# A minibinder for the DUF3144 domain-containing protein of Kistimonas scapharcae

Target sequence: MKPLTDEEFFAIVNHLLAITYRYADTSEIALSTLGKAILTAAAHFNAHMVASNDEPSCTEQDEAIASLTEQYHQVLRARLDFYESHPPGEQRQP

Starting binder sequence: SAEEELIEKAVDAVLEWMKRNNIDSSRLKGFIRREIRKGVKEIDASEVEEIAVYFGKYGPAVVELTTRSGKVVEVLLPAIGMKALN

Here is the predicted structure of the unmutated complex.
């Protein structure tokens, strides 16, 4: 298993976001619904990752939940700060 | 090559656009180039006459490559402004 470069990490995040937004645009599904779906998928994936540890204790599970929750909180806060400074604009206009 | 010239022009356009909008581009240049390269492979680079960068419907950023025949390829960069994990 190789570590990701910043470039590779950003590309993965960008890809997931682009898929989500293209889906929203073409299907007319509400962004809040897609947000719930993405959050749910992330929880499923991370739970699988934690469960793949050999016999995780209740304490280890609680620590993983706290860590992942804090990571999410920090990322969400940072991105909300970004949009506060750069409100989503109009669609492209010539 | 025409492809590499187009890629670098588009990267510069994105970086200039980010500067104008006070968006930090630290650690993002490689990512931006990688994504632009994907879009450039979908178009005839020698035919591209316009590069536009703007806020997309869902946030930053869209890079639009337009040929003289009117074909358009869009590169979606919704992660622009993201900070590294660590």
């Amino acid at each position: 298993m190789k570590p990701l470069t910043d470039e590779e990490f950003f590309a993965i995040v960008n890809h997931l976001l682009a898929i989500t937004y293209r889906y929203a645009d073409t299907s007319e599904i509400a962004l809040s619904t897609l947000g719930k779906a993405i959050l749910t998928a992330a929880a499923h994936f991370n739970a699988h990752m934690v469960a793949s540890n050999d016999e995780p204790s209740c304490t280890e599970q609680d620590e993983a939940i706290a860590s992942l929750t804090e990571q999410y909180h920090q990322v969400l806060r940072a991105r909300l700060d970004f949009y506060e400074s750069h409100p989503p604009g109009e669609q492209r206009q010539p | 090559s025409a492809e590499e010239e187009l890629i670098e022009k588009a990267v510069d356009a994105v970086l200039e656009w980010m500067k104008r909008n006070n968006i930090d581009s630290s650690r993002l240049k490689g990512f931006i180039r990688r994504e632009i390269r994907k879009g450039v492979k979908e178009i005839d680079a020698s035919e591209v006459e316009e590069i536009a960068v703007y806020f997309g419907k869902y946030g930053p950023a869209v890079v639009e490559l337009t040929t003289r025949s009117g074909k358009v390829v869009e590169v979606l960069l919704p992660a622009i402004g993201m900070k590294a994990l660590n």

All structures and effects on binding described here came from prediction, and none from laboratory measurement.

## The binder's strands and the target's Asn14 and Arg92

The first step, Leu77Ser, replaced a residue in the binder's third strand that only grazed the target's Asn14. The prediction was that it may render the binder less potent than the starting design, which remained the incumbent. The variant could not be placed reliably on the target. So marginal a contact hardly explained this, and the leucine may instead have supported the binder's own fold.

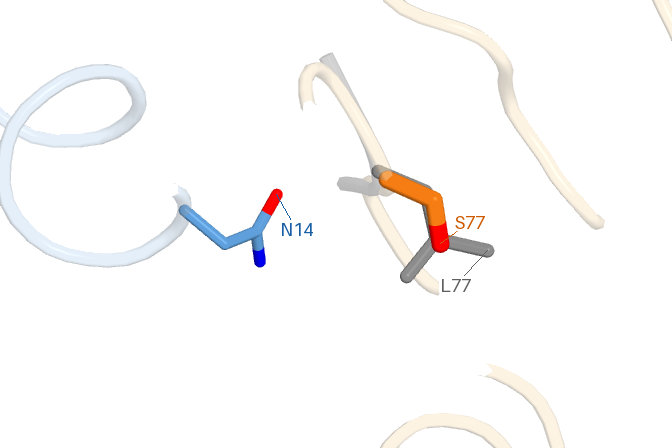
Leu77Ser beside the target's Asn14, with the old side chain in gray, the new one in orange and the target in blue. In every panel, a dashed line is a polar contact in that particular model; the description keeps to bonds found in a majority of the models.

Glu35Asp, Glu64Lys and Ala84Pro came together. The binder's Glu35 had brushed the target's Ala11 and Asn14, Glu64 had formed a salt bridge with its Arg92, and Ala84 had rested on its Phe10. Compared with the incumbent, the set produced far looser predicted binding and was dropped. No dependable complex emerged. A lysine facing an arginine was a plausible culprit, but this step did not isolate it.

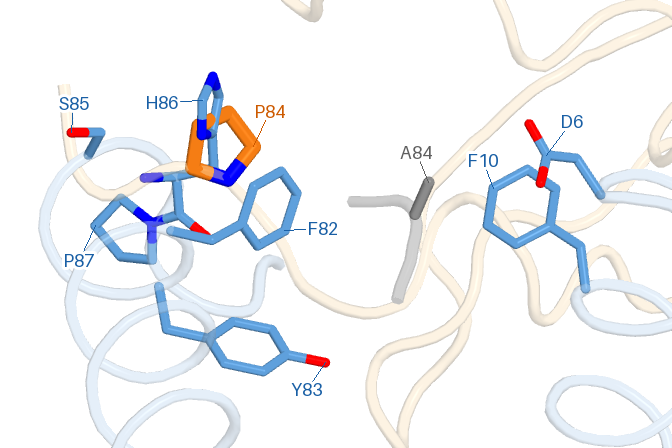
Ala84Pro laid onto the earlier pose, with target residues including Asp6, Phe10, Phe82 and His86.

Tyr54Trp enlarged an aromatic residue in the first strand that lay against the target's Arg92. As a variant of the incumbent, it was predicted to be about equally effective and was not kept. The indole reached the target's Gln91 as well. Either ring can offer a flat face to an arginine, which may be why the extra surface mattered little.

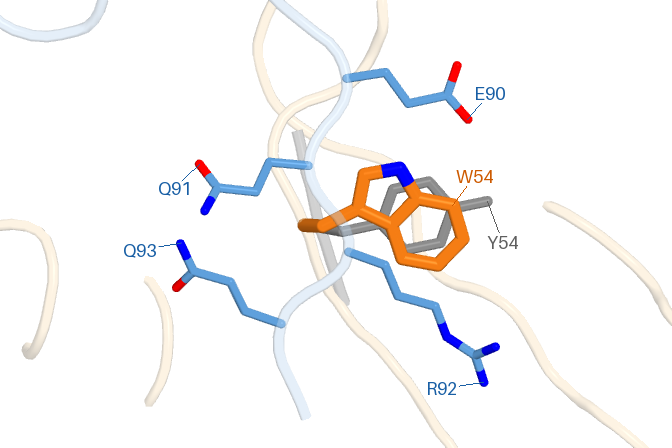
Tyr54Trp beside the target's Glu90, Gln91, Arg92 and Gln93.

## The second helix and the surface around the target's Phe10

Arg34Tyr, Lys57Tyr and Ala84Tyr introduced tyrosines where the binder had touched, respectively, the target's Glu7 and Ala11, its Asp25 through a salt bridge, and its Phe10. With these substitutions predicted affinity fell sharply, and the incumbent stayed. The model found no convincing arrangement for the pair. Removing positive charges beside acidic residues could have hurt, as could crowding from the rings.

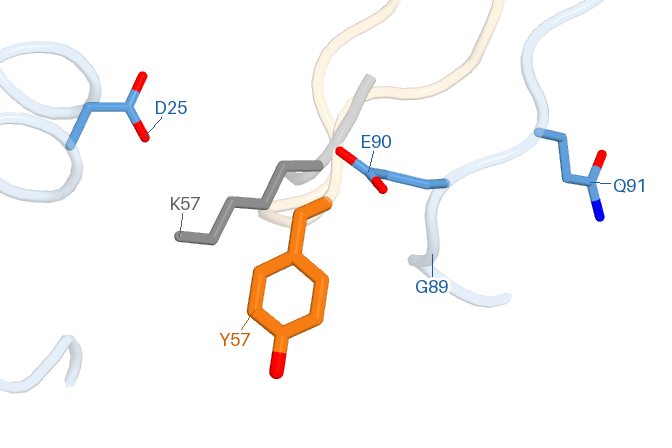
Lys57Tyr with the target's Asp25, Gly89, Glu90 and Gln91.

Arg34Ser, on its own, shortened the second-helix side chain that had lain across the target's Glu7 and Ala11. The model suggested that affinity stayed about where it was, and the incumbent was retained. The serine made no lasting contact, so the arginine's contribution appeared dispensable.

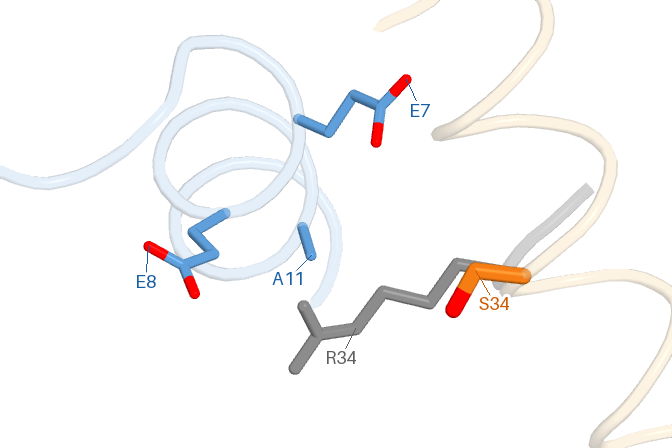
Arg34Ser near the target's Glu7, Glu8 and Ala11.

Next came Asn21Gln, Leu28Phe and Arg34Thr. The binder's Asn21 had hydrogen-bonded through its backbone to the target's His86, Leu28 had leaned on the target's Phe10, and Arg34 on its Glu7 and Ala11. Versus the incumbent, this was probably an equally good binder in the prediction, and it was set aside. Gln21 kept the backbone bond, which needs no particular side chain, and Phe28 still met Phe10. Thr34 lost touch with the target, and the binder's Pro78 slipped off the target's Ala18.

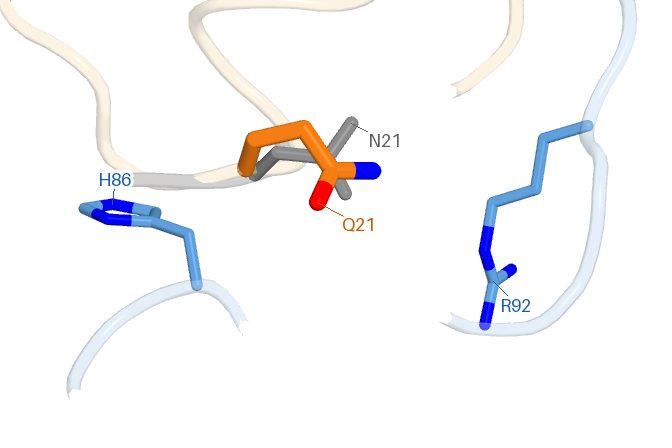
Asn21Gln with the target's His86 and Arg92.

Leu28Gln put a polar side chain in place of the loop leucine against the target's Phe10. By the prediction, it may render the binder far more potent, and it became the incumbent. The glutamine still lay on Phe10, while the backbone of the binder's distant Tyr58 gained a hydrogen bond to the target's Tyr21. These contacts did not readily explain so large a gain. Perhaps glutamine could cover the ring while suiting a partly exposed loop better than leucine or phenylalanine.

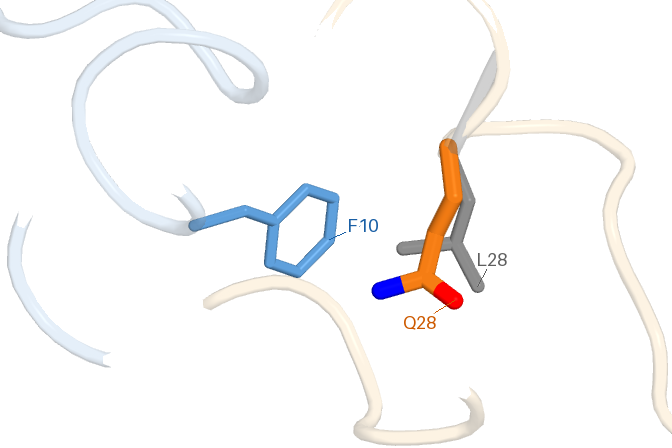
Leu28Gln against the target's Phe10.

## The target's tail and the binder's C-terminal loop

Asn21Asp, Glu50Gln and Tyr54His were combined. In the incumbent, Asn21 made its backbone bond to the target's His86, Glu50 paired with the target's Arg92, and Tyr54 lay on its Gln91 and Arg92. The combination produced roughly equivalent predicted binding and was not carried forward. Asp21 kept the bond, but Gln50 and His54 disengaged and the binder's Glu64 lost its salt bridge, while the binder's Phe55 picked up the target's Pro88. Charge pairing with Arg92 therefore seemed optional.

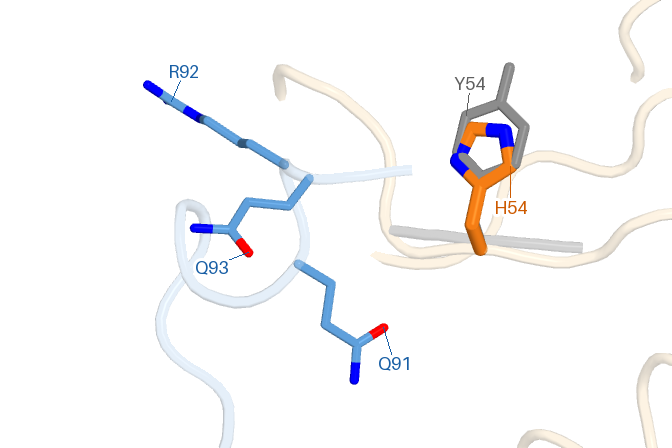
Tyr54His near the target's Gln91, Arg92 and Gln93.

Ile80His altered a residue in the C-terminal loop whose backbone was hydrogen-bonded to the target's Arg79. This variant was predicted to be a far weaker binder than the incumbent and was discarded. Its position on the target was left unresolved. The site lay near the target's Val13 and Leu17, hydrophobic neighbours that probably suited a polar imidazole poorly.

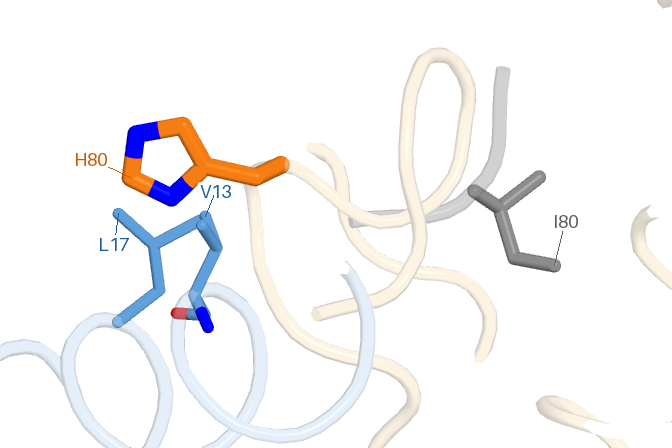
Ile80His laid onto the earlier pose, with the target's Val13 and Leu17.

Glu35Tyr, Leu76Thr and Ala79Ser all lay around the target's Asn14. The binder's Glu35 had skimmed it and Ala11. Leu76 and Ala79 had both bonded to it through their backbones, with Ala79 also resting against it and Leu76 covering the target's Ala18 and Arg22. Predicted affinity fell steeply, and the incumbent stood.

Tyr35 gained a hydrogen bond to the backbone of the target's Ala11, and Ser79 added bonds to its Asn14 and Phe10 backbone. However, Thr76 no longer covered Ala18 or Arg22, and the binder's Phe31 and Arg34 left Ala11. The new polar bonds may not have repaid the lost nonpolar contact, though no single substitution could be blamed.

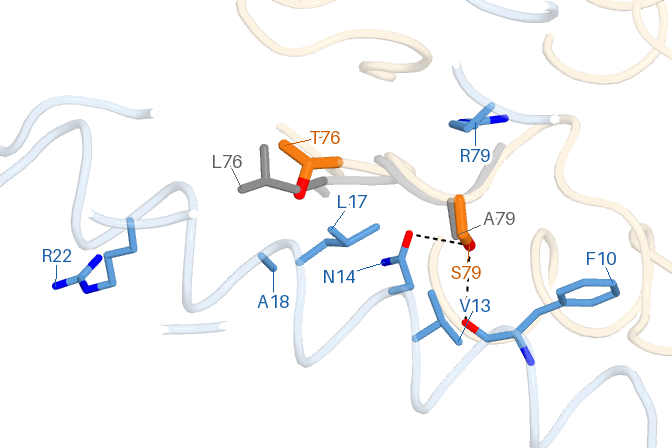
Ala79Ser and Leu76Thr with target residues including Phe10, Asn14, Ala18 and Arg22.

Ala84Pro was then tried alone, at a position now only just reaching the target's Asp6 and Phe10. The model left affinity about where it had been, so the incumbent was unchanged. The proline settled against Phe10. This tolerance pointed to Glu35Asp or Glu64Lys as the trouble in the second step, although the background had since changed.

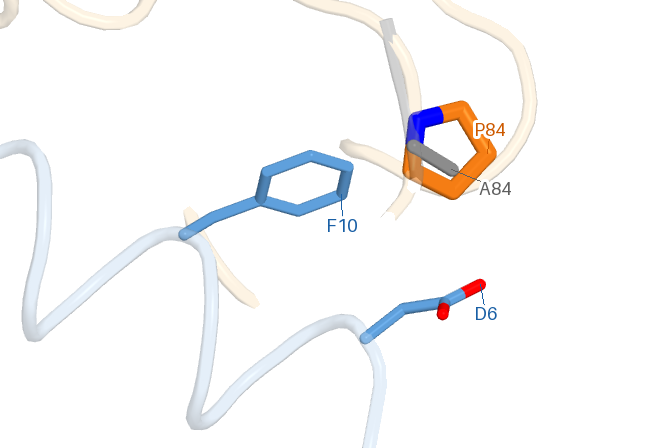
Ala84Pro with the target's Asp6 and Phe10.

Pro78His replaced a loop residue that sat against the target's Asn14, Leu17 and Tyr21 and bonded through its backbone to the target's Arg79. Versus the incumbent, this was probably the stronger binder in the model, and it took over. The histidine kept the Arg79 bond, added a backbone bond to Asn14, and lay against Leu17, Ala18 and Tyr21. Elsewhere, the binder's Tyr58 switched its backbone bond from the target's Tyr21 to Tyr83. Unlike proline, histidine has a backbone NH to donate, and its flat ring may also have fitted this helical surface well.

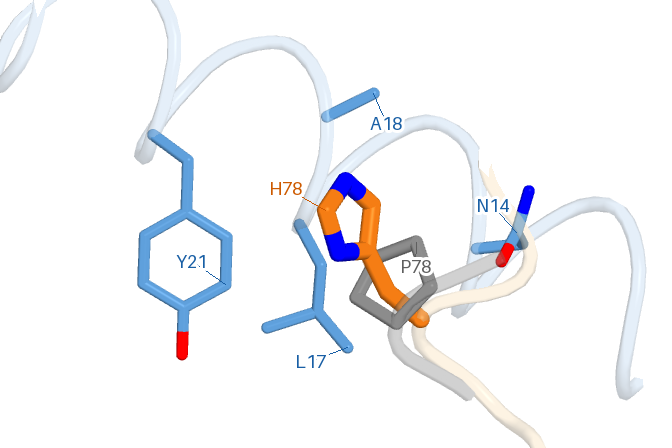
Pro78His among the target's Asn14, Leu17, Ala18 and Tyr21.

## The binder's face toward Gln91, Arg92 and Gln93

Arg20His changed a first-helix residue that had only glancing contact with the target's Gln93. It was predicted to leave the binder about equally potent and was not adopted. The histidine made no persistent contact, consistent with a peripheral position that contributed little.

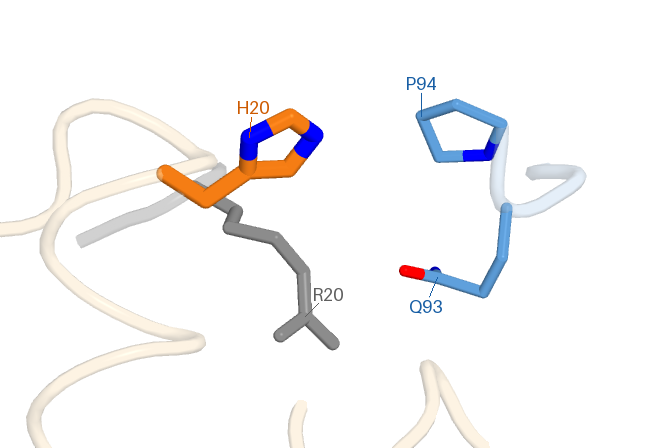
Arg20His near the target's Gln93 and Pro94.

Tyr54Leu exchanged the ring lying on the target's Arg92 for an aliphatic side chain. Compared with the incumbent, it produced much looser predicted binding and was rejected. No trustworthy docking resulted. Since tryptophan had been tolerated, as had histidine without steady target contact, an aromatic ring here may have mattered as much to the binder's local structure as to the interface.

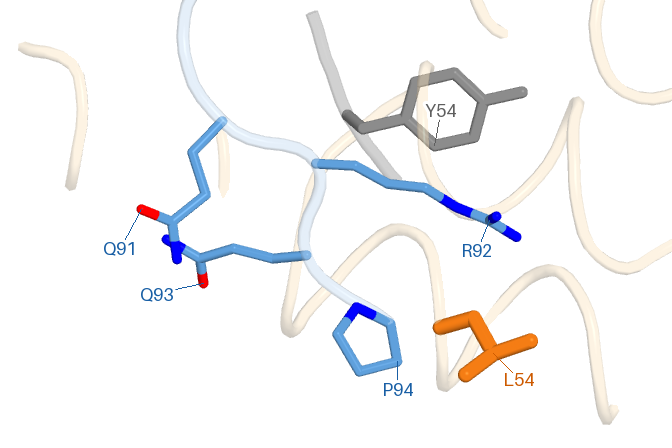
Tyr54Leu laid onto the earlier pose, with the target's Gln91, Arg92, Gln93 and Pro94.

Arg34Ser, Tyr54Trp and Met82Ala were made together. The binder's Arg34 had touched the target's Ala11 and formed a salt bridge with its Glu7, Tyr54 had lain on its Arg92, and Met82 on its Phe10 and Val13. The variant was predicted to be a stronger binder and became the incumbent.

Ser34 hydrogen-bonded to Glu7, Trp54 spanned Gln91 and Arg92, and Ala82 retained Phe10. The binder's Phe55 also gained a backbone-to-backbone bond with the target's Gln91, possibly steadying the tail. Arg34Ser and Tyr54Trp had each been neutral in the starting design and Met82Ala was never tried alone, so the credit belonged to the set.

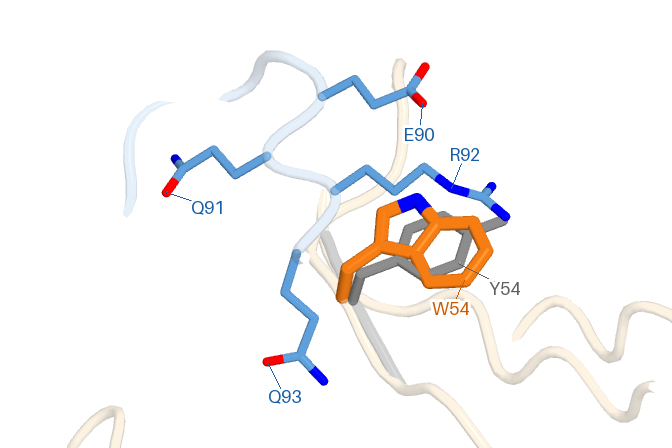
Tyr54Trp with the target's Glu90, Gln91, Arg92 and Gln93.

## The loops against the target's Leu17, Tyr21 and Phe9

His78Val removed the ring that lay on the target's Leu17, Ala18 and Tyr21, at a position bonded through its backbone to the target's Asn14 and Arg79. Predicted affinity dropped a long way, and the histidine stayed. Valine preserved all those contacts, although the binder's Ser34 left the target's Glu7 and new contacts formed with the target's tail. Restoring a backbone NH was apparently not enough. The branched side chain may have fitted less well than either ring, but the local contacts did not show why.

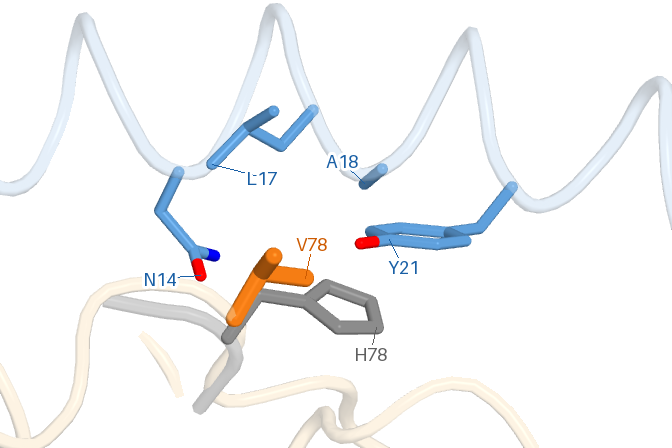
His78Val among the target's Asn14, Leu17, Ala18 and Tyr21.

Leu77Ala trimmed the binder's leucine at the fringe of the target's Asn14. The model suggested far lower affinity than before, and the incumbent held. Alanine made no stable contact, and the hydrogen bonds from the binder's Ser34 and Phe55 to the target's Glu7 and Gln91 disappeared. With serine also unfavorable, the leucine's bulk probably helped hold the binding surface in shape.

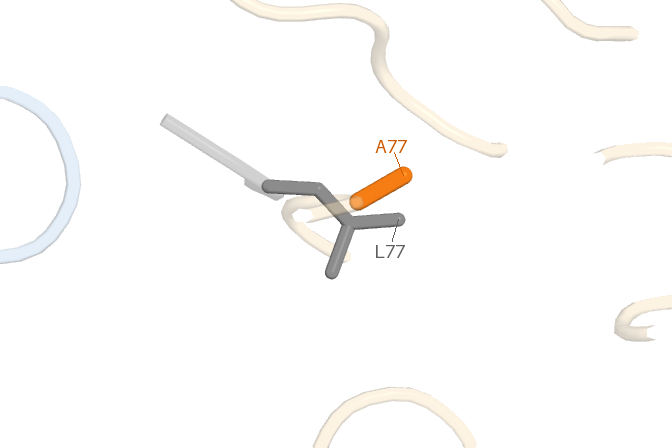
Leu77Ala with the old binder laid onto the new pose, and no target residue near enough to draw.

Val53Ala, Tyr58Phe and Ile80Val followed. The binder's Val53 had no regular target contact, and Ile80 made its backbone bond to the target's Arg79. Tyr58 lay against the target's Tyr21, Ala24 and Asp25, with a side-chain hydrogen bond to Asp25 and a backbone one to Tyr83. Versus the incumbent, the variant was probably a much weaker binder in the model, and it was dropped. It could not be positioned with any certainty. Phenylalanine lacks the hydroxyl needed for the Asp25 bond, but the smaller residue at 53 might equally have loosened the fold.

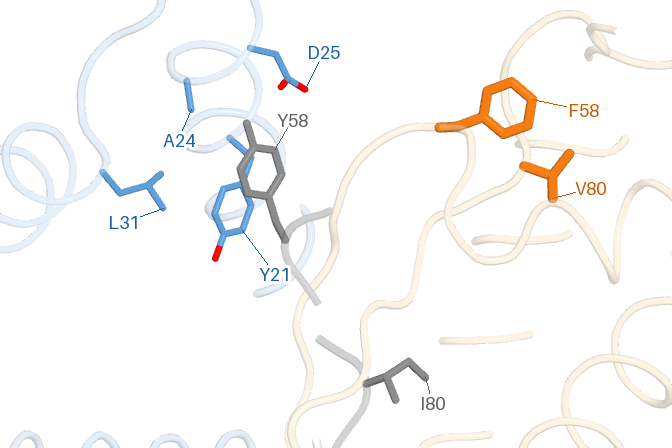
Tyr58Phe and Ile80Val laid onto the earlier pose, with the target's Tyr21, Ala24, Asp25 and Leu31.

Gly30Glu, Ile80Val and Leu85Tyr changed binder residues that had, respectively, grazed the target's Glu7, bonded through the backbone to its Arg79, and rested on its Phe9. The prediction left the binder about equally potent, and the incumbent remained. Val80 kept its bond and Tyr85 reached the target's Val75 as well as Phe9, while Glu30 brought a like charge close to Glu7. Gains and repulsion may have cancelled. Valine's acceptability here shifted suspicion in the preceding step toward Val53Ala or Tyr58Phe.

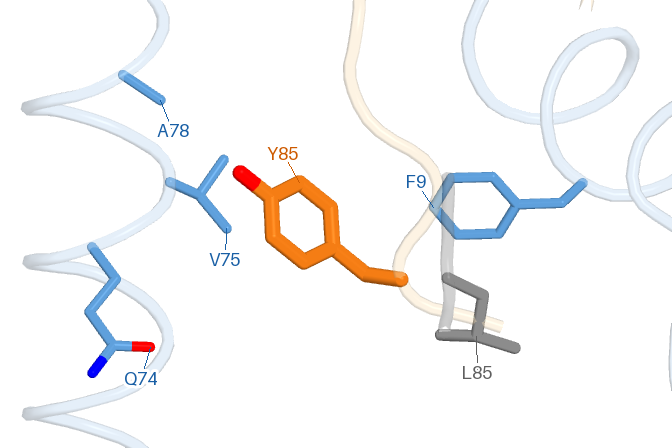
Leu85Tyr with the target's Phe9, Gln74, Val75 and Ala78.

## What the target wants from a binder

The best design carried Leu28Gln, Arg34Ser, Tyr54Trp, Pro78His and Met82Ala. It was predicted to bind far better than the start, with a confidently modelled interface.

Final binder sequence: SAEEELIEKAVDAVLEWMKRNNIDSSRQKGFIRSEIRKGVKEIDASEVEEIAVWFGKYGPAVVELTTRSGKVVEVLLHAIGAKALN

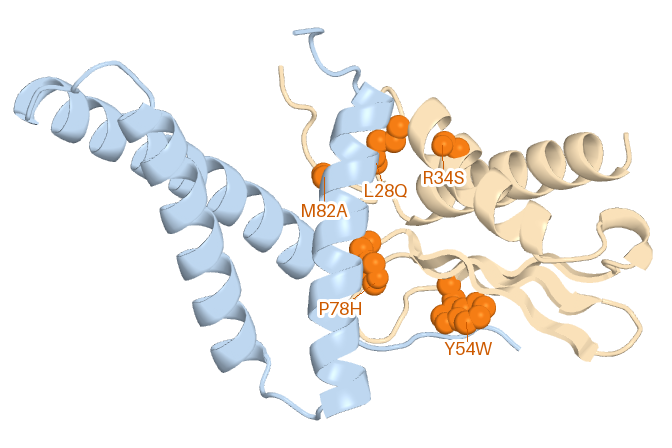
The final complex, with the target in pale blue, the binder in pale orange and the side chains that differ from the start as orange spheres.

The predictions favored a binder whose backbone at positions 76 and 78 to 80 hydrogen-bonded to the target's Asn14 and Arg79, with histidine at 78 against the target's Leu17, Ala18 and Tyr21. Around the target's Phe10 they favored glutamine at binder position 28, alongside the unvaried Phe31, and accepted small residues at 34 and 82. Toward the target's tail they favored an aromatic residue at 54, with the Phe55 backbone meeting Gln91. Leucine at 77 and an aliphatic residue at 80 were also preferred. Leu76, Lys57 and Tyr58 seemed worth keeping, the last two for the target's Asp25, although each was changed only in company.

The predictions argued against shrinking Leu77, and against leucine at 54, valine at 78 and histidine at 80. More tentatively, they disfavored a positive charge facing the target's Arg92 and trading nonpolar contact near its Asn14 for extra hydrogen bonds.